The target is a molybdate ABC transporter substrate-binding protein from Bacillaceae: MKKTNYIIGILFLAVLLSSCGANSQQKTVVYISAASSLKKPVTEWKERFEKTHKDIEIKTNFGASGILINQIKNGAPADLMFSAQSIRRFISDDDKIDIKKEEIIASNELVFVSGMKVDSPVDSIEDIPSTAKLGIGNPDMVPAGYYAKKALQKVNHSKVKIIYSQNAVHLKGLIETGAVEYAIMYRTDALENQRINIIKNIPSNWYPAIQYPLYSITEKKAAKQFMTYVRSKEGQKVLKKYNFRESVNN

The starting design is a 90-residue minibinder: SDEEKRKKIKKYIKFVEDQIKSVMKDHPELRKEALELFKAVTELRKVLGDRKKLKKISNLLYQIASAFDEGMQKKDLKGFTKMVKKLIKQ

Folding the sequences together gives this model.
Amino acid sequence: MKKTNYIIGILFLAVLLSSCGANSQQKTVVYISAASSLKKPVTEWKERFEKTHKDIEIKTNFGASGILINQIKNGAPADLMFSAQSIRRFISDDDKIDIKKEEIIASNELVFVSGMKVDSPVDSIEDIPSTAKLGIGNPDMVPAGYYAKKALQKVNHSKVKIIYSQNAVHLKGLIETGAVEYAIMYRTDALENQRINIIKNIPSNWYPAIQYPLYSITEKKAAKQFMTYVRSKEGQKVLKKYNFRESVNN
Amino acid sequence: SDEEKRKKIKKYIKFVEDQIKSVMKDHPELRKEALELFKAVTELRKVLGDRKKLKKISNLLYQIASAFDEGMQKKDLKGFTKMVKKLIKQ
């Protein structure tokens, strides 16, 4: 019993020493909180950046933007926060968050789409027949629906039957099952789904810019180096690979 | 008015409840955590009389609803449940 506990203790200590040995070079840690919708580009940015910056380790925390800002409010470590939307609505006067910098690092677009089973789809929203349905997110509660409602103000849709969805996943289900024949959705969502036919981009001046802000929480040098990479030509190619657009506020 | 704000917030509670019900139906792997959030969101009706909470409730409901566009995961459901419960108890 005592010898067994001693052997277990030795093994536990050896594992700890091996872990310490792997980190003996004292890497600088950059804590990144990122919205789940940005997981792919942020993960690839981390991987590429770390290959060329062996003294820096990126630690990522992915989740909904509202959860992430709440964690930061409550003392979770974060140097950078990549949000899917402005966090100003999520911050009250009582919150002690010190944002050092805000910048827009990416944007998205709306697309007009049809289900794959729609024969000879119309090429404009105003031509949708009264027998067909157009799906959008609920404009009060779903960000993509808000943008879609703004875009619809630019076209005559008085004869169009509009169906509100609960979120992007619900809207994809409606278009895939044929419960609606047409939809307006984010370009990034449509391009991830081979069962959706993109008819056209919605003109970007029909709705407010769909922007992805980056918040710098600290002035850590390694976090600034990461952001220099993100802004570089190579960093921007990663955004394009995942169908995001570059910032419109340059 | 406060009464118009309460009516709108009740509509938002119903909307979020319906979103969560859809998750429980379509995603059995999330059902336990979704149920806990549903119970907490339903309880928000009990604190609508507190004028100081109305803006916070509205903002929290919007955060929950918008998270379904960002990809709601099990840990997000748990995090929102904690946030809603804390708001109720304040």
């Amino acid at each position: 019993m005592k010898k067994t506990n001693y052997i277990i203790g030795i093994l536990f200590l050896a594992v700890l020493l091996s872990s310490c040995g792997a980190n003996s070079q004292q890497k600088t840690v950059v804590y990144i909180s990122a919205a789940s919708s940005l997981k792919k580009p942020v993960t690839e940015w981390k991987e590429r950046f770390e290959k060329t910056h062996k003294d820096i380790e990126i630690k990522t925390n992915f989740g909904a933007s509202g959860i992430l800002i709440n964690q930061i409010k409550n003392g979770a470590p974060a140097d950078l926060m990549f949000s899917a939307q402005s966090i100003r609505r999520f911050i009250s006067d009582d919150d002690k968050i010190d944002i050092k910098k805000e910048e827009i690092i990416a944007s998205n677009e709306l697309v007009f789409v049809s289900g794959m089973k729609v024969d000879s789809p119309v090429d404009s929203i105003e031509d949708i027949p009264s027998t067909a349905k157009l799906g959008i997110g609920n404009p009060d509660m779903v960000p993509a629906g808000y943008y879609a409602k703004k875009a619809l103000q630019k076209v005559n849709h008085s004869k169009v039957k509009i169906i509100y969805s609960q979120n992007a996943v619900h809207l994809k289900g409606l278009i895939e099952t044929g419960a609606v024949e047409y939809a307006i959705m984010y370009r990034t969502d449509a391009l991830e789904n081979q069962r959706i036919n993109i008819i056209k981009n919605i003109p970007s001046n029909w709705y407010p810019a769909i922007q992805y802000p980056l918040y710098s929480i600290t002035e850590k040098k390694a976090a600034k180096q990461f952001m220099t990479y993100v802004r570089s030509k190579e960093g921007q190619k990663v955004l394009k690979k995942y169908n995001f657009r570059e910032s419109v506020n340059n | 008015s406060d009464e118009e704000k309460r009516k709108k917030i009740k509509k938002y509670i119903k909307f979020v409840e319906d979103q969560i019900k859809s998750v429980m139906k379509d995603h059995p792997e999330l059902r336990k955590e979704a149920l806990e959030l549903f119970k907490a969101v339903t309880e928000l009706r009990k604190v609508l009389g507190d004028r100081k909470k109305l803006k916070k409730i509205s903002n929290l409901l919007y955060q929950i609803a918008s998270a379904f566009d960002e990809g709601m995961q099990k840990k997000d459901l748990k995090g929102f449940t904690k946030m809603v419960k804390k708001l109720i108890k304040q």

All structures and binding effects described here are predicted by computation rather than measured in a laboratory.

The binder's Phe68 rests on target Asn167, while its Glu70 hydrogen-bonds to target Ser37, Ser65 and Gln85. Does the F68H, E70N mutant retain less affinity than the starting design?

Yes, it is predicted to retain far less, and no reliable bound structure emerges. Asparagine may be too short for glutamate's hydrogen-bond network, though the more polar histidine could also contribute. The starting design remains the parent sequence, on which the next edits are made.

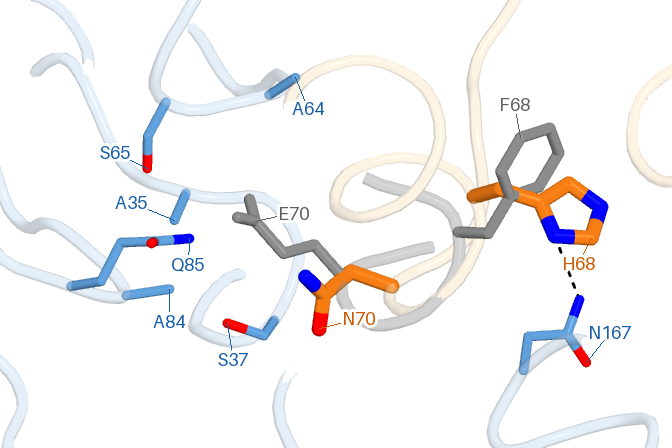
E70N and F68H near target Ser65, Gln85 and Asn167, with old side chains gray, new ones orange and target residues blue. Here and below, any dashes link polar atoms that lie close in one sampled model; only those that persist from model to model count as bonds in the text.

L61F changes a binder leucine that grazes target Met141, and E70R replaces the glutamate bonded to target Ser65 and Gln85. Is this mutant a poorer binder than the parent sequence?

Yes, it is predicted to be far poorer. Phe61 still only grazes the methionine. Arg70 finds a salt bridge with target Asp189 but gives up the glutamate's hydrogen bonds, and binder Phe68 and Asp76 lose packing. One new ion pair apparently cannot replace that network.

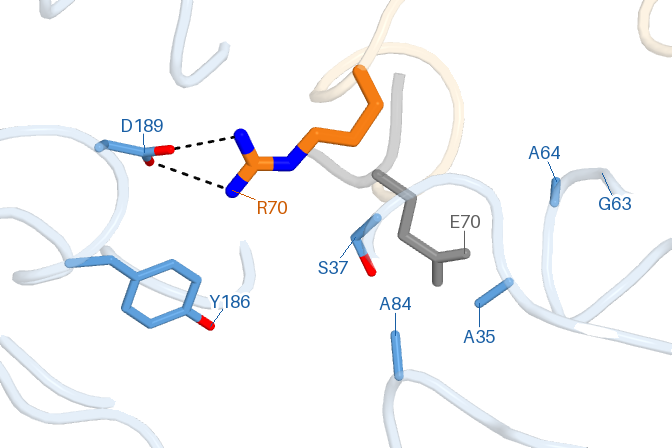
E70R among target Ser37, Ala84, Tyr186 and Asp189.

Binder Tyr62 lies against target Arg89 and Met141, and binder Phe80 against target Ala64 and Ile67. Does binding rise after Y62W and F80W?

No, predicted binding falls. Trp62 additionally reaches target Asp140, Val142 and Pro143, and Trp80 reaches target Gly66, but the binder's Asp18 and Glu70 each lose a backbone hydrogen bond. The larger rings may gain contact at the expense of fit elsewhere.

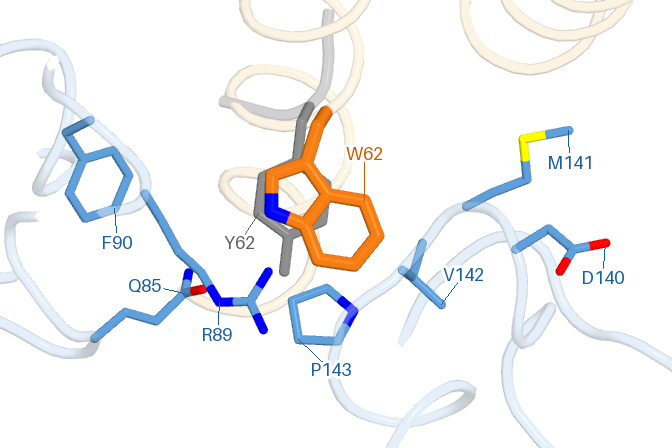
Y62W beside target Arg89, Asp140, Met141, Val142 and Pro143.

The backbone of binder Asp18 hydrogen-bonds to target Gln166, and binder Gln63 sits against target Gly66 and Phe90. Could you say whether the binder attaches better after D18E and Q63E?

No, it is expected to attach less well. Glu18 hardly meets Gln166, while Glu63 keeps the same neighbours. A charge against that nonpolar patch is plausibly costly, though the lost hydrogen bond may matter too.

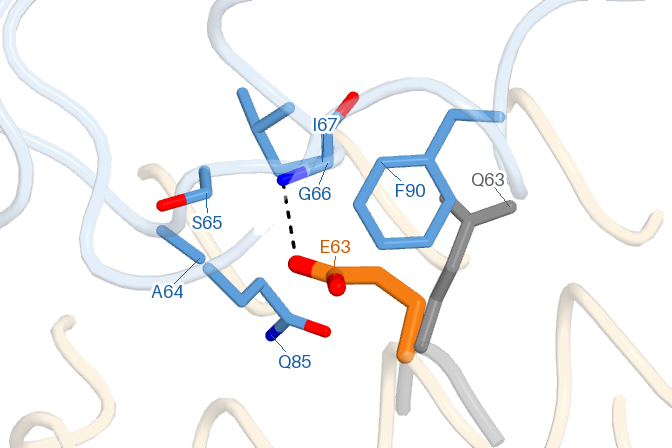
Q63E next to target Gly66 and Phe90.

In the binder's third helix, Tyr62 touches target Arg89 and Met141, Gln63 touches target Gly66 and Phe90, Asp69 bonds to the backbone of target Ala168, and Glu70 bonds to target Ser65 and Gln85. If you tried Y62N, Q63M, D69A and E70D, what would you anticipate?

A steep predicted decline, with no dependable placement on the target. Alanine has no side-chain hydrogen bond to offer, asparagine lacks a ring, and aspartate keeps glutamate's charge with less reach. Any of these could be responsible.

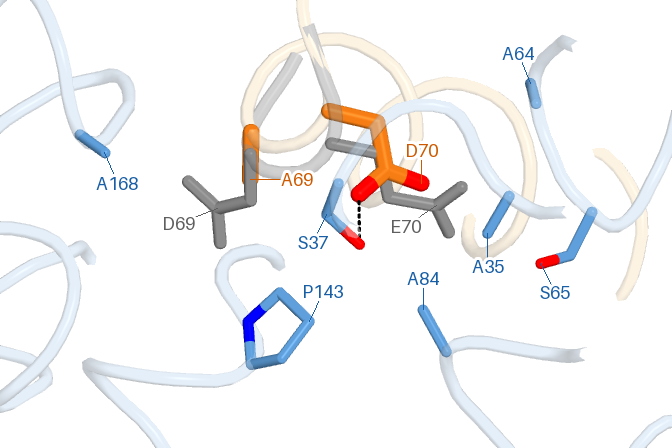
E70D and D69A with target Ser37, Ser65, Pro143 and Ala168.

Binder Gln19 hydrogen-bonds to the backbone of target Gln166, and binder Glu70 fills the polar site at target Ser65 and Gln85. Can you tell me whether Q19F with E70F damages the interface?

Yes, predicted binding suffers badly, and the bound arrangement is too uncertain to describe. A phenyl ring cannot make these hydrogen bonds, so the edits probably remove polar anchors from two helices at once.

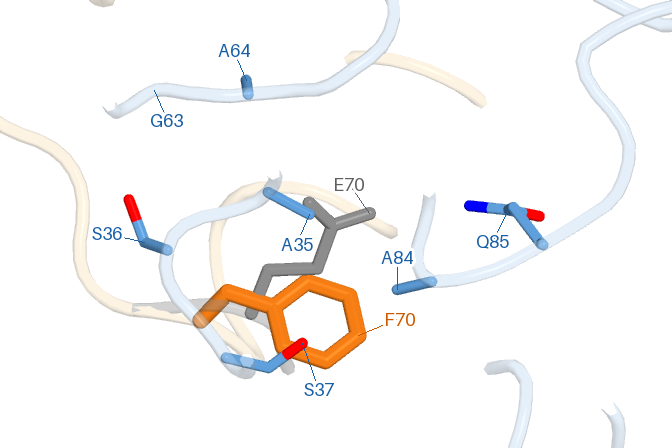
E70F amid target Ser37, Ala64, Ala84 and Gln85.

Binder Asn59 hydrogen-bonds to target Arg89, and binder Asp69 to the backbone of target Ala168. Does the N59S, D69N mutant retain less affinity than the parent sequence?

Yes, its computed affinity is far lower. Ser59 now bonds to the target's Lys59, and Asn69 to the target's Asn61, Phe62 and Gln71. Such different partners suggest that the binder has settled elsewhere, so even these modest edits may remove what holds it in register.

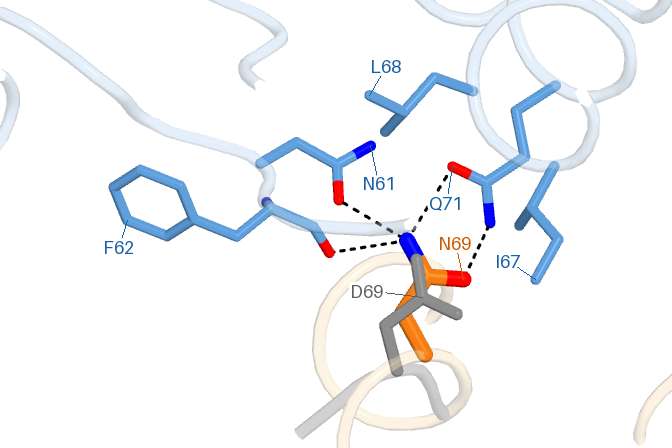
D69N near target Asn61, Phe62 and Gln71, with the old binder laid onto the new pose.

The binder's Ser22 and Lys75 hydrogen-bond to target Gln166 and the backbone of target Phe62, respectively. Its Gln63 meets target Gly66 and Phe90, and its Phe68 meets target Asn167. Is the S22N, Q63M, F68M, K75L mutant a poorer binder?

No, it is predicted to be about equivalent, and the parent sequence stays unchanged. Asn22, Met63 and Met68 keep their predecessors' partners, while Leu75 makes no lasting contact. These positions seem tolerant, although gains and losses could be cancelling.

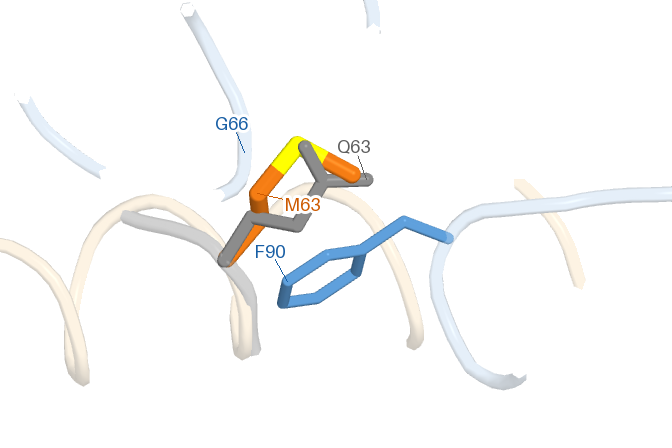
Q63M beside target Gly66 and Phe90.

Binder Ser66 hydrogen-bonds to target Gln85 and touches target Pro143, one helical turn from where binder Gln63 meets target Gly66 and Phe90. Does binding rise after Q63M and S66T?

Yes, predicted binding rises, and both edits enter the parent sequence. The two residues keep the same partners, so the gain may lie in the quality of fit. Methionine suits a nonpolar patch, and threonine keeps a hydroxyl for Gln85 while adding a methyl group. Neither edit is tested alone.

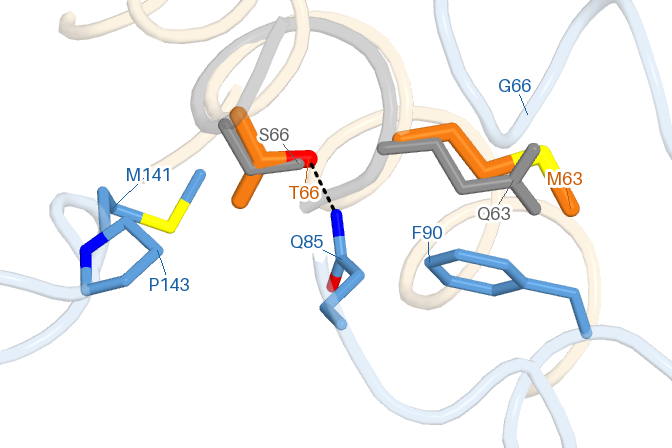
S66T and Q63M against target Gly66, Gln85, Phe90 and Pro143.

In the binder's fourth helix, Asp76 touches target Gly63 and bonds to the backbone of target Ala64, while Phe80 covers target Ala64 and Ile67. Could you say whether the binder attaches better after D76L and F80G?

No, it is modelled to attach far less well. Leu76 only brushes Ala64, Gly80 makes no stable contact, and the binder's Phe68 and Glu70 lose contacts too. Removing a hydrogen bond and a ring probably loosens this side of the interface, and glycine may also weaken the helix.

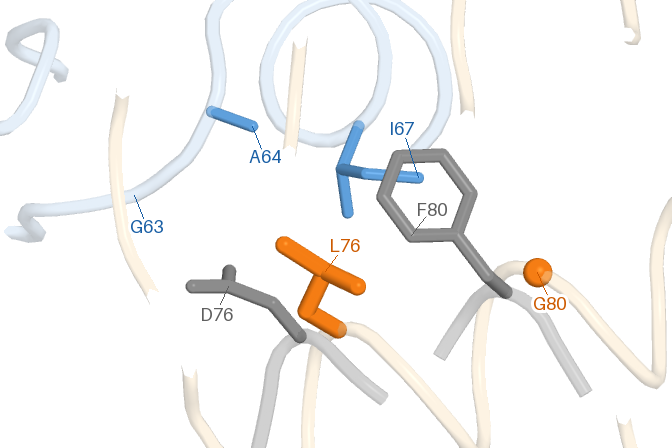
D76L and F80G by target Gly63, Ala64 and Ile67.

The binder's Tyr12, Asp18 and Phe68 contact target Met141, Gln166 and Asn167, respectively, and its Asp69 contacts target Asn167 and Ala168. Can you tell me whether Y12L, D18N, F68D and D69L together damage the interface?

Yes, binding is predicted to suffer greatly, and no trustworthy complex results. Leucine cannot reproduce Asp69's hydrogen bond, an explanation that fits the other mutants losing this link to Ala168. Exchanging the neighbouring ring for a charge may add to the cost.

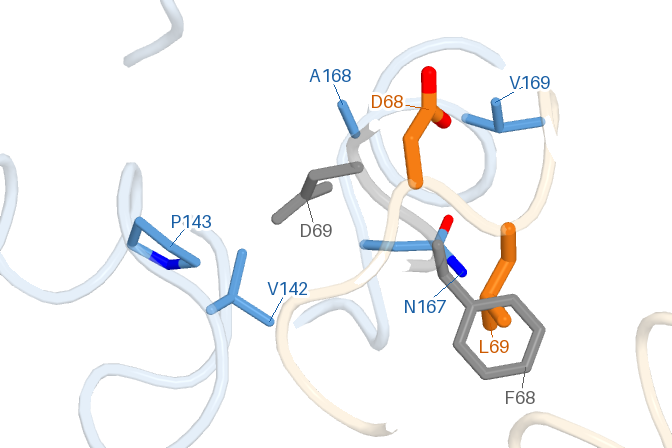
D69L and F68D near target Asn167, Ala168 and Val169, with the mutant laid onto the earlier design's pose.

Val47, in the binder's second helix, makes no lasting target contact, while binder Lys75 hydrogen-bonds to target Asn61 and the backbone of target Phe62. If you tried V47I and K75Q, what would you anticipate?

A predicted improvement, and both edits are carried forward. Ile47 stays off the target and Gln75 only skims Phe62, so the contacts do not explain the gain. Better packing within the binder is one possibility.

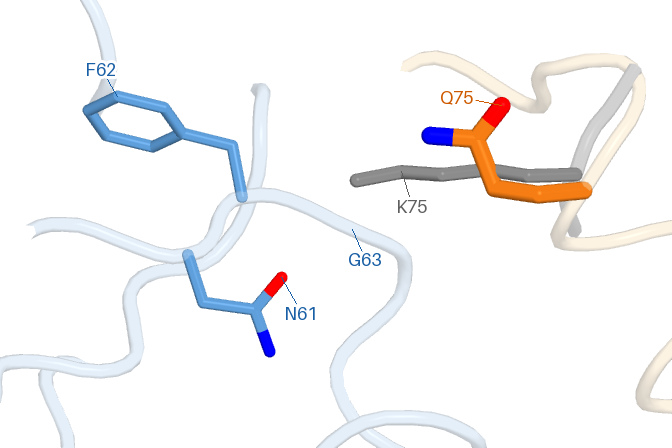
K75Q alongside target Asn61, Phe62 and Gly63.

Binder Tyr12 leans on target Met141, whereas binder Ile20, Val23 and Lys74 have no regular target partners. Does the Y12D, I20L, V23F, K74E mutant retain less affinity than the parent sequence?

No, it is predicted to hold more, and it becomes the parent sequence. Asp12 still touches Met141. Elsewhere, binder Asp69 gains packing on target Ala168, and binder Gln73 and Gln75 gain hydrogen bonds to target Ser36 and Asn61, respectively. The edits may act indirectly, through helix packing or overall charge, and none can be singled out.

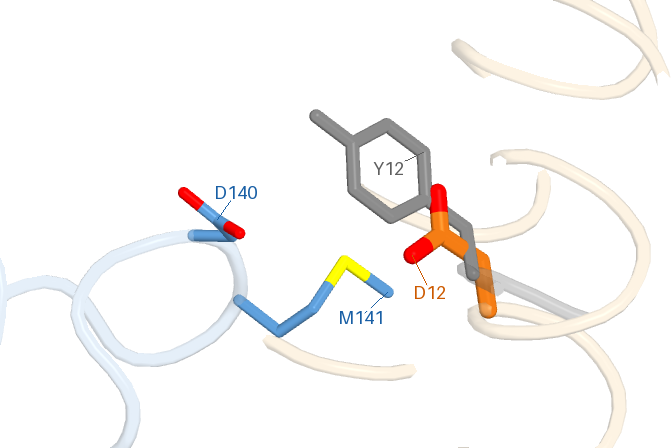
Y12D next to target Asp140 and Met141.

Binder Asp12 touches target Met141, and binder Tyr62 now spans target Arg89, Phe90 and Met141. Is the D12K, Y62E mutant a poorer binder?

Yes, it is computed to be poorer. Lys12 keeps the methionine contact, and Glu62 forms a salt bridge with Arg89, but the ring's packing disappears. Binder Asn59 and Thr66 also lose their hydrogen bonds. Tyrosine's fit seems more valuable than charge pairing, though the charge reversal at binder position 12 may contribute.

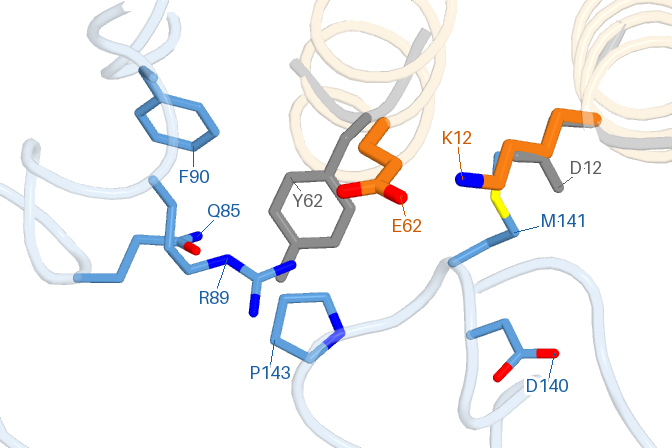
Y62E and D12K around target Arg89, Phe90, Asp140 and Met141.

Binder Tyr62 covers target Arg89, Phe90 and Met141, and binder Glu70 bonds to target Ser37, Ser65 and Gln85. In the following binder loop, Gly71 skims target Ser36 and Gln73 hydrogen-bonds to it. Does binding rise after Y62Q, E70L, G71L and Q73T?

No, predicted binding falls sharply and the binder shifts. Gln62 bonds to the backbone of target Asp140 and Leu71 rests on Ser36, but Leu70 and Thr73 scarcely reach the target. Losing the glutamate's network is a likely cause, consistent with every mutant that replaces it.

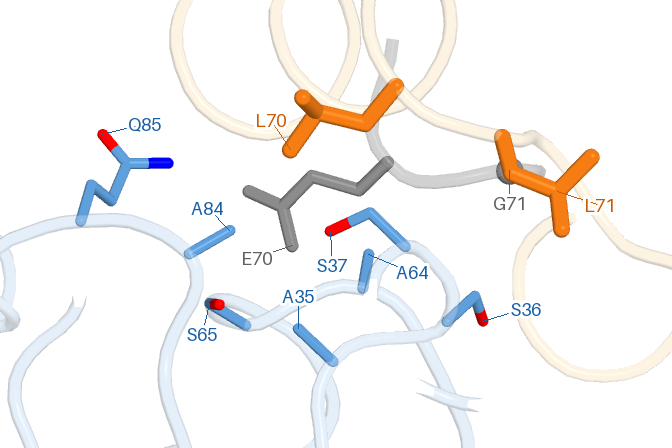
E70L and G71L near target Ser36, Ser37, Ser65 and Ala84.

The best design overall, predicted to bind far better than the start, carries Y12D, I20L, V23F, V47I, Q63M, S66T, K74E and K75Q: SDEEKRKKIKKDIKFVEDQLKSFMKDHPELRKEALELFKAVTELRKILGDRKKLKKISNLLYMIATAFDEGMQEQDLKGFTKMVKKLIKQ

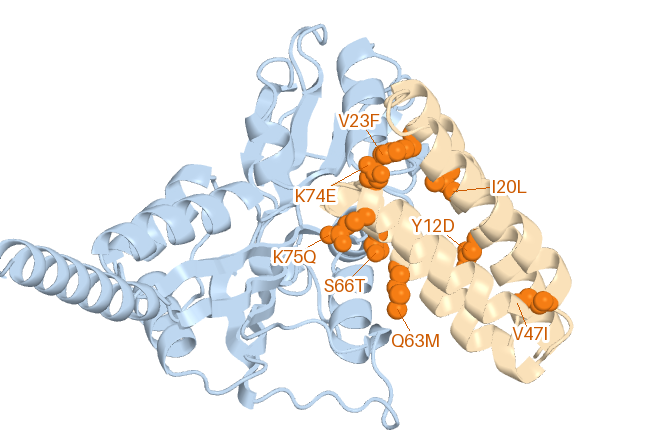
The final complex, with the target pale blue, the binder pale orange and side chains that differ from the start as orange spheres.

What does this target want from a binder?

The predictions favor an interface centred on the binder's third helix: Glu70 hydrogen-bonding to target Ser37, Ser65 and Gln85, Asp69 bonding to the backbone of target Ala168, and Tyr62 lying across target Arg89, Phe90 and Met141. They also favor nonpolar Met63 against target Phe90, combined with the small hydroxyl-bearing Thr66 at target Gln85. On the flanks, the best design keeps Phe15 and polar first-helix residues around target Gln166, and Asp76 and Phe80 at target Ala64 and Ile67. Binder positions 12 and 75 appear more flexible.

The predictions disfavor replacing binder Asp69 or Glu70, even conservatively, enlarging or removing the rings at 62 and 80, and placing a negative charge at 63. Because every mutant combines edits, these preferences are inferred, but new salt bridges and extra packing repeatedly fail to pay off when the central hydrogen bonds are lost.